Designing a nanobody against HypA

The target is the hydrogenase maturation factor HypA from Youngiibacter: MHELPLTHRIFAQAMKAAEENGAVRIDAVYLKVGEMRDFIEEITQKYWDHISKGTIAEGAKVRFIRVPAAAGCSSCGEIFNFDWRSKAVTICPKCGSTDAALYSGSELEVVRIAIV

The starting binder is a 126-residue nanobody: QVQLVESGGGPVEAGGSLRLSCAASGRTFNINAMAWFRQAPGKEREFLSVLQIRFDDASIADSVKGRFTMSRDPAKITVYLQMNGLKPEDTAVYYCAADSGDNDIVRLSPDSYDDWGQGTQVTVSS

In silico complex, binder last:
Amino acid sequence: MHELPLTHRIFAQAMKAAEENGAVRIDAVYLKVGEMRDFIEEITQKYWDHISKGTIAEGAKVRFIRVPAAAGCSSCGEIFNFDWRSKAVTICPKCGSTDAALYSGSELEVVRIAIV
Amino acid sequence: QVQLVESGGGPVEAGGSLRLSCAASGRTFNINAMAWFRQAPGKEREFLSVLQIRFDDASIADSVKGRFTMSRDPAKITVYLQMNGLKPEDTAVYYCAADSGDNDIVRLSPDSYDDWGQGTQVTVSS
Repeated sequence: MHELPLTHRIFAQAMKAAEENGAVRIDAVYLKVGEMRDFIEEITQKYWDHISKGTIAEGAKVRFIRVPAAAGCSSCGEIFNFDWRSKAVTICPKCGSTDAALYSGSELEVVRIAIV
Repeated sequence: QVQLVESGGGPVEAGGSLRLSCAASGRTFNINAMAWFRQAPGKEREFLSVLQIRFDDASIADSVKGRFTMSRDPAKITVYLQMNGLKPEDTAVYYCAADSGDNDIVRLSPDSYDDWGQGTQVTVSS
């Protein structure tokens, strides 16, 4: 499990943003988490609660904004959801091309914080 | 400069519902978030909800969660506060506020908002 080192980075990012904005408390941290990531919200919250103890981030809720696994067709530009667990070739539903690239689903980033 | 106009307040019986509206005008392209606050007599302004305009994502205060819902008109900078199950303790002036700051910061303190409406009175009778 590599969630703990990543939770430390997320904590550092949130603390920096909060301090730059004059916060006295962090109420929530919003993470964009791609569907292809193996992250569990409850486990991340547990690591956060441990790391944040004694800081302005103590007790903050870590909330996931899930992003679906989607591909972009290189031939026609269609954006479509796909089964990222399947080994089957990805076929564009609009034009039938197999030439597609990952559009979303691998994200892991702090996108918002709620502060007081 | 942004002008905010609240509407939809008034008297209501306990257990009733109201829908507040806040319309923004002026330099609205700079607005990143809109929020609802309320102020009962002799109390400080209380945070109720905030909606990040670009993400259409609302945060609701725990004290009113399940009774109040914030939403927006997708075609314009107008936000709503749907208030259900109203109680006498909900009696207050309800204020709309706008934030033109960083999209990545959700601001829960009234001190963080520069643009305010004049408020609309909600009075809940027994």

Every structure and binding outcome here is predicted by computation, not measured. Numbering runs sequentially along each chain, without an antibody scheme, and residues belong to the binder unless marked as the target's.

The starting design lays CDR3 along a target strand, with backbone hydrogen bonds joining Asp104, Val106 and Leu108 to target Ile113 and Ile115. Ile105, Val106 and Leu108 pack against this stretch, and Arg107 hydrogen-bonds to target Asn21 on a helix. In CDR2, Asp57 forms a salt bridge with target Arg112, while framework Lys65 sits near the like-charged target Arg63. This design is the first running best.

Problem 1. Ser59→Glu changes a CDR2 residue that only grazes target Tyr30. Is this variant predicted to gain or lose affinity compared with the running best? Solution. It loses predicted affinity and is dropped. No reliable pose emerges, so contacts cannot explain the loss.

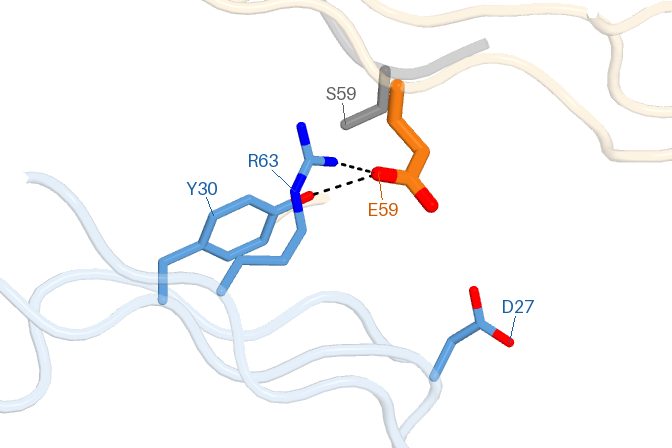
Ser59→Glu near target Asp27, Tyr30 and Arg63, with the old side chain gray, the new one orange and target residues blue. Throughout, dashed lines are the polar contacts of just the one model drawn; the text counts only contacts that most of the models share.

Problem 2. Ser59→Glu comes with Asp104→Asn and Val106→Leu. Ser59 grazes target Tyr30, Asp104 and Val106 pair with the target strand, and Val106 rests against target Arg112 and Ala114. Is this a gain or a loss for binding? Solution. A predicted gain, and the variant becomes the running best. Glu59 forms a salt bridge with target Arg63, hydrogen-bonds to target Tyr30 and lies against target Ala28, Tyr30 and Ala114. The strand pairing persists, Asn104 meets target Val111, and Leu106 and Asp57 reach target Tyr30. Since Glu59 alone does worse, its contacts may need support from CDR3, though no single change can take the credit.

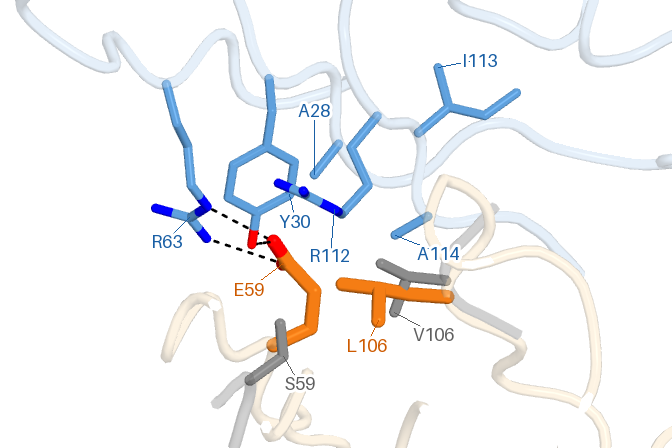
Val106→Leu and Ser59→Glu with target Ala28, Tyr30, Arg63, Arg112, Ile113 and Ala114.

Problem 3. Leu108→Asn replaces a CDR3 side chain lying against target Asp27, Ile115 and Val116. True or false: this variant would outperform the running best in binding. Solution. False; it is predicted to underperform badly and is discarded. It has no dependable pose. Asparagine is close to leucine in size but polar, so lost hydrophobic packing is the likely cause.

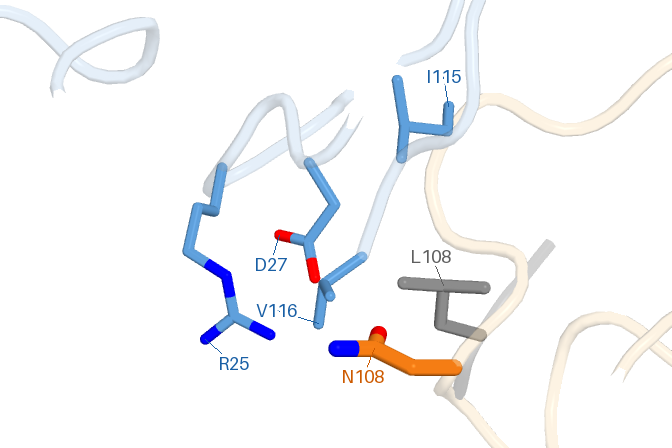
Leu108→Asn, overlaid on the earlier design's pose, with target Arg25, Asp27, Ile115 and Val116.

Problem 4. Asn104→Asp, Leu106→Ile and Ser109→Tyr all fall in CDR3. Asn104 touches target Val111, Leu106 covers target Tyr30, Arg112 and Ala114, and Ser109 brushes target Val116. Does this variant improve binding? Solution. No, it is a large predicted regression, and the running best stands. Its placement is uncertain. The restored charge, isoleucine's different branching or tyrosine's bulk could each be responsible.

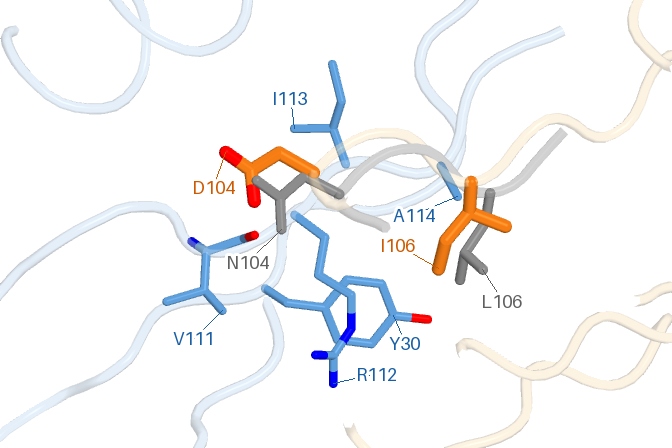
Leu106→Ile and Asn104→Asp with target Tyr30 and Val111 through Ala114.

Problem 5. Leu106→Phe puts an aromatic ring where leucine meets target Tyr30, Arg112 and Ala114. If this variant were made, would it lose grip on the target? Solution. Yes, its grip is expected to loosen, so Leu106 stays. No convincing pose is found. Phenylalanine is also hydrophobic, which suggests that size or shape is the difficulty.

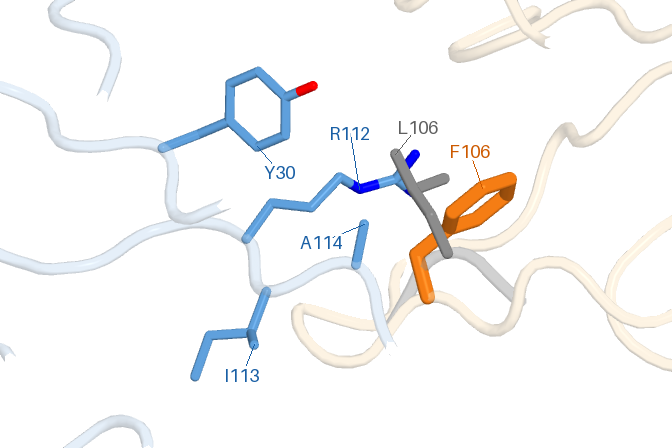
Leu106→Phe with target Tyr30, Arg112, Ile113 and Ala114.

Problem 6. Asp57→Tyr and Glu59→Lys replace the salt-bridge partners of target Arg112 and Arg63, while Leu108→Glu replaces the leucine against target Asp27, Ile115 and Val116. Does binding survive intact? Solution. No, predicted binding weakens sharply, and the changes are dropped. There is no trustworthy pose, but charge offers a plausible reason: both acids are gone, lysine would face target Arg63, and glutamate would approach target Asp27.

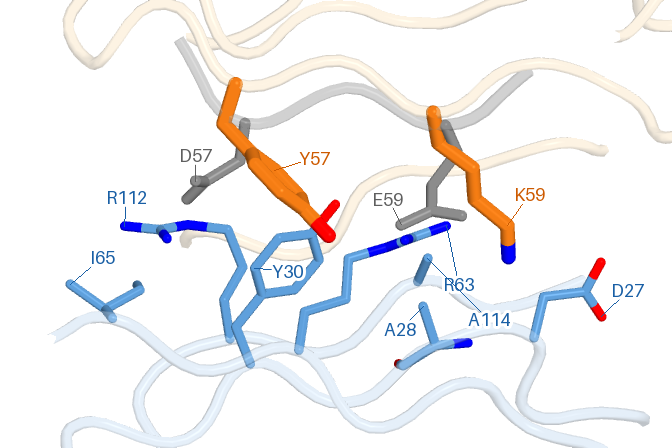
Glu59→Lys and Asp57→Tyr, overlaid on the earlier design's pose, with target residues including Tyr30, Arg63 and Arg112.

Problem 7. Asn103→His changes a CDR3 residue in faint contact with target Arg112. Explain whether the variant gains or loses affinity. Solution. Neither; predicted affinity is about the same, and the running best keeps Asn103. His103 makes a backbone hydrogen bond with target Arg112, and Asp57 packs against that arginine, but Asn104 loses its contact with target Val111. These small shifts may cancel.

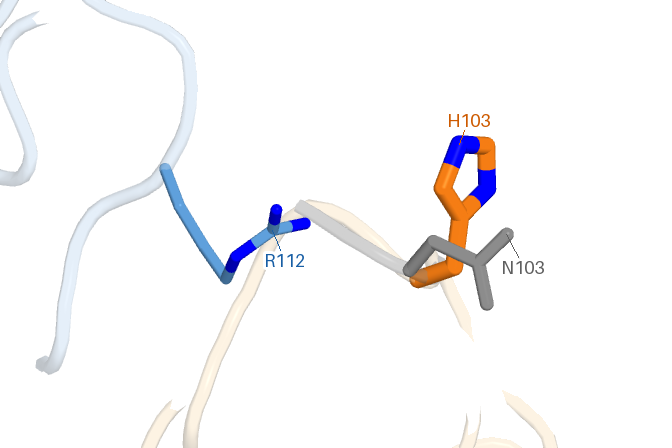
Asn103→His beside target Arg112.

Problem 8. Asn103→Pro changes the same residue, which scarcely reaches target Arg112. Is this a gain or a loss for binding? Solution. A large predicted loss, and proline is rejected. The variant finds no clear pose. Proline restricts the backbone and lacks an amide hydrogen, so it may distort CDR3 just before the strand pairing begins.

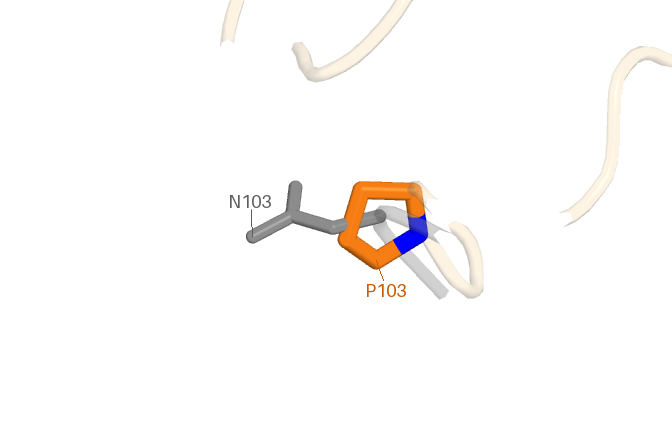
Asn103→Pro, overlaid on the earlier design's pose, with no target residue close enough to draw.

Problem 9. Asp57→Tyr, Leu106→Phe and Leu108→Val come together. Asp57 and Leu106 both touch target Tyr30 and Arg112, and Leu108 meets target Asp27, Ile115 and Val116. True or false: this variant would bind better than the running best. Solution. False; it is predicted to bind far worse and is set aside. Its pose is unresolved. Phe106 is already unfavorable alone, and removing a salt bridge or shortening residue 108 probably adds to the cost.

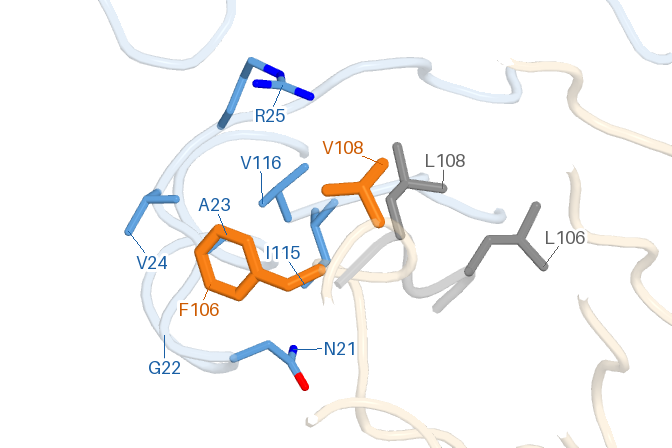
Leu106→Phe and Leu108→Val, overlaid on the earlier design's pose, with target Asn21 through Arg25, Ile115 and Val116.

Problem 10. Leu106→His replaces the leucine against target Tyr30, Arg112 and Ala114. Does this variant represent an improvement in binding? Solution. No, it is a severe predicted regression, and Leu106 remains. No reliable contacts can be read. Histidine may share phenylalanine's awkward ring shape while adding polarity where an aliphatic side chain fits.

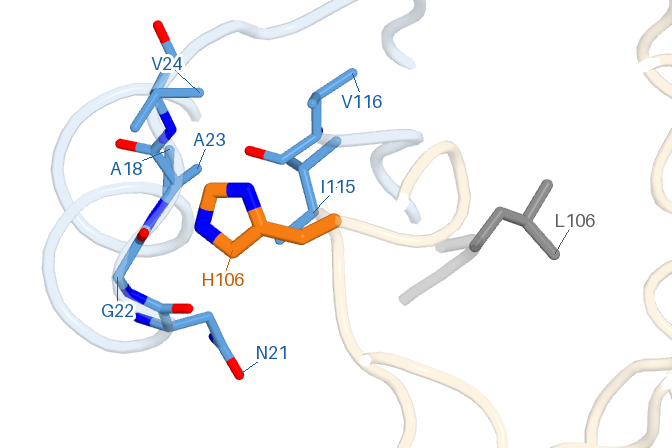
Leu106→His, overlaid on the earlier design's pose, with target residues including Asn21, Ile115 and Val116.

Problem 11. Asn103→Val puts a branched, nonpolar side chain where asparagine skims target Arg112. Would this variant lose grip on the target? Solution. No, its modelled grip tightens, and it becomes the running best. Val103 still hardly touches the target. Asn104 now packs against target Arg112 as Leu106 leaves it, and Leu108 gains target Ala114. Valine favors an extended backbone and may steady the adjoining strand, consistent with histidine's neutrality and proline's cost.

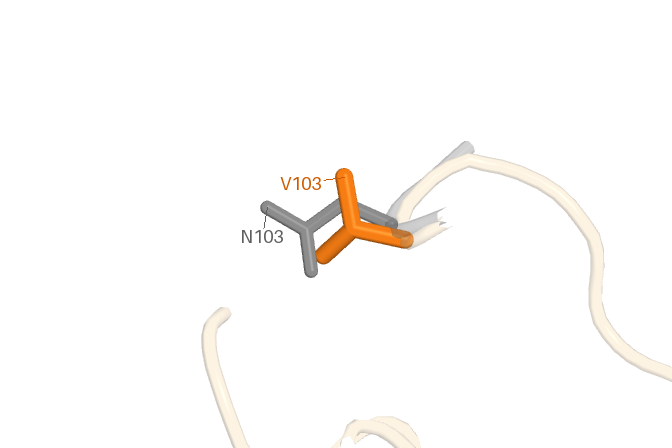
Asn103→Val, with no target residue close enough to draw.

Problem 12. Leu108→Asn is now made alongside Val103, where the leucine rests on target Asp27, Ala114 and Val116. Does binding survive intact? Solution. No, computed binding weakens greatly, and Leu108 is kept. Again there is no dependable pose, reinforcing the inference that this site needs hydrophobic packing.

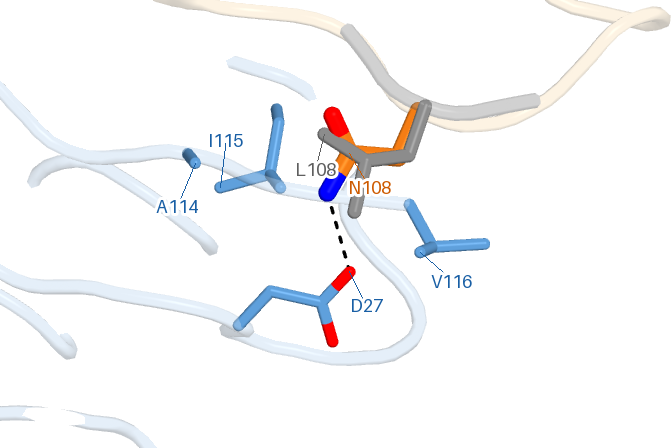
Leu108→Asn with target Asp27, Ala114, Ile115 and Val116.

Problem 13. Phe29→Ser makes a CDR1 residue small and polar, at a position with no consistent target contact. Does the variant gain or lose affinity? Solution. It gains substantially in predicted affinity and becomes the running best. Ser29 has no lasting contact either, so its contacts do not explain the result. An indirect effect on loop conformation is possible.

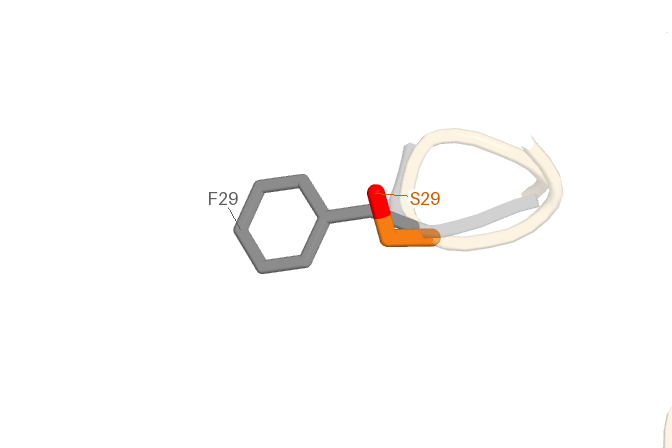
Phe29→Ser, with no target residue close enough to draw.

Problem 14. Glu59→Ser, Val103→Ala and Leu106→Val each shorten a side chain. Glu59 pairs with target Arg63, Val103 brushes target Arg112, and both Glu59 and Leu106 touch target Tyr30 and Ala114. Is this a gain or a loss for binding? Solution. A predicted loss, so the running best stands. Ser59 keeps the hydrogen bond to target Tyr30 and avoids glutamate's like-charge approach to target Asp27, but loses the salt bridge and packing. Val106 preserves the strand pairing while trading target Tyr30 for target Arg112. Asp57's packing and Ala58's backbone hydrogen bond with that tyrosine also vanish. Thinner coverage of the ring and the missing salt bridge probably contribute.

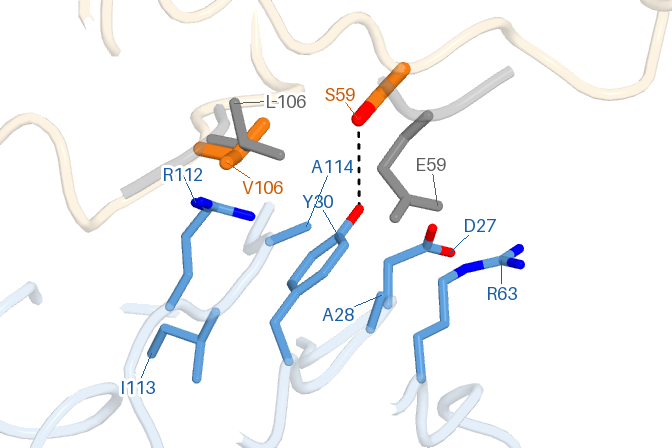
Leu106→Val and Glu59→Ser with target residues including Tyr30, Arg63, Arg112 and Ala114.

Problem 15. Phe55→Tyr in CDR2 accompanies Asn104→Ser and Ile105→Phe in CDR3. Phe55 and Asn104 touch target Arg112, while Ile105 sits against target Asn21, Ile113 and Ile115. True or false: this variant would outperform the running best. Solution. False; it is predicted to underperform and is not kept. Tyr55 holds its contact, Phe105 additionally reaches target Ala17, and Ser104 retains only its backbone bond. Gln52, Val103 and Leu106 gain contacts with target Arg112, and Glu59 no longer crowds target Asp27. These mostly favorable-looking shifts leave the loss unexplained, although Ser104's reduced packing or Phe105's bulk might matter.

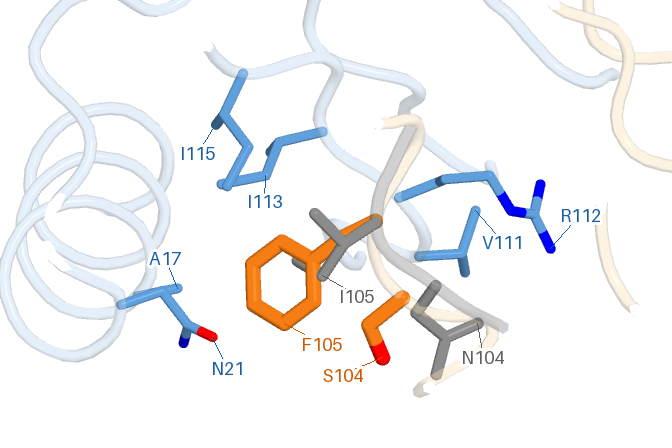
Ile105→Phe and Asn104→Ser with target Ala17, Asn21, Val111, Arg112, Ile113 and Ile115.

The overall best is variant 13, which carries Phe29→Ser, Ser59→Glu, Asn103→Val, Asp104→Asn and Val106→Leu. Its interface is confidently modelled, and it is predicted to bind far better than the start.

Its sequence is: QVQLVESGGGPVEAGGSLRLSCAASGRTSNINAMAWFRQAPGKEREFLSVLQIRFDDAEIADSVKGRFTMSRDPAKITVYLQMNGLKPEDTAVYYCAADSGDVNILRLSPDSYDDWGQGTQVTVSS

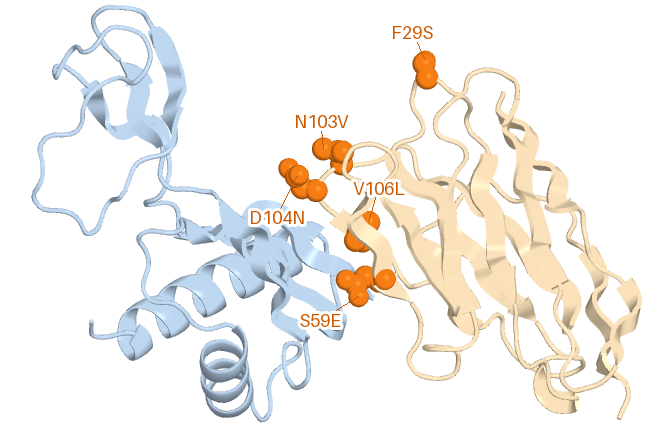
The final complex, with the target pale blue, the binder pale orange and side chains that differ from the start as orange spheres.

The predictions favor a binder whose CDR3 backbone pairs with target Ile113 and Ile115, supported by aliphatic side chains: isoleucine at 105 and leucines at 106 and 108. Neutral Asn104 belongs to the favored combination, and Arg107 supplies a hydrogen bond to target Asn21. In CDR2, they favor acids at 57 and 59 that meet target Arg112 and Arg63 while covering target Tyr30, although Glu59 is unfavorable with the starting CDR3. Valine at 103 and serine at 29 help, apparently indirectly. The predictions argue against proline at 103, rings at 106 and polar residues at 108 and, on evidence from combined changes only, against removing the CDR2 acids.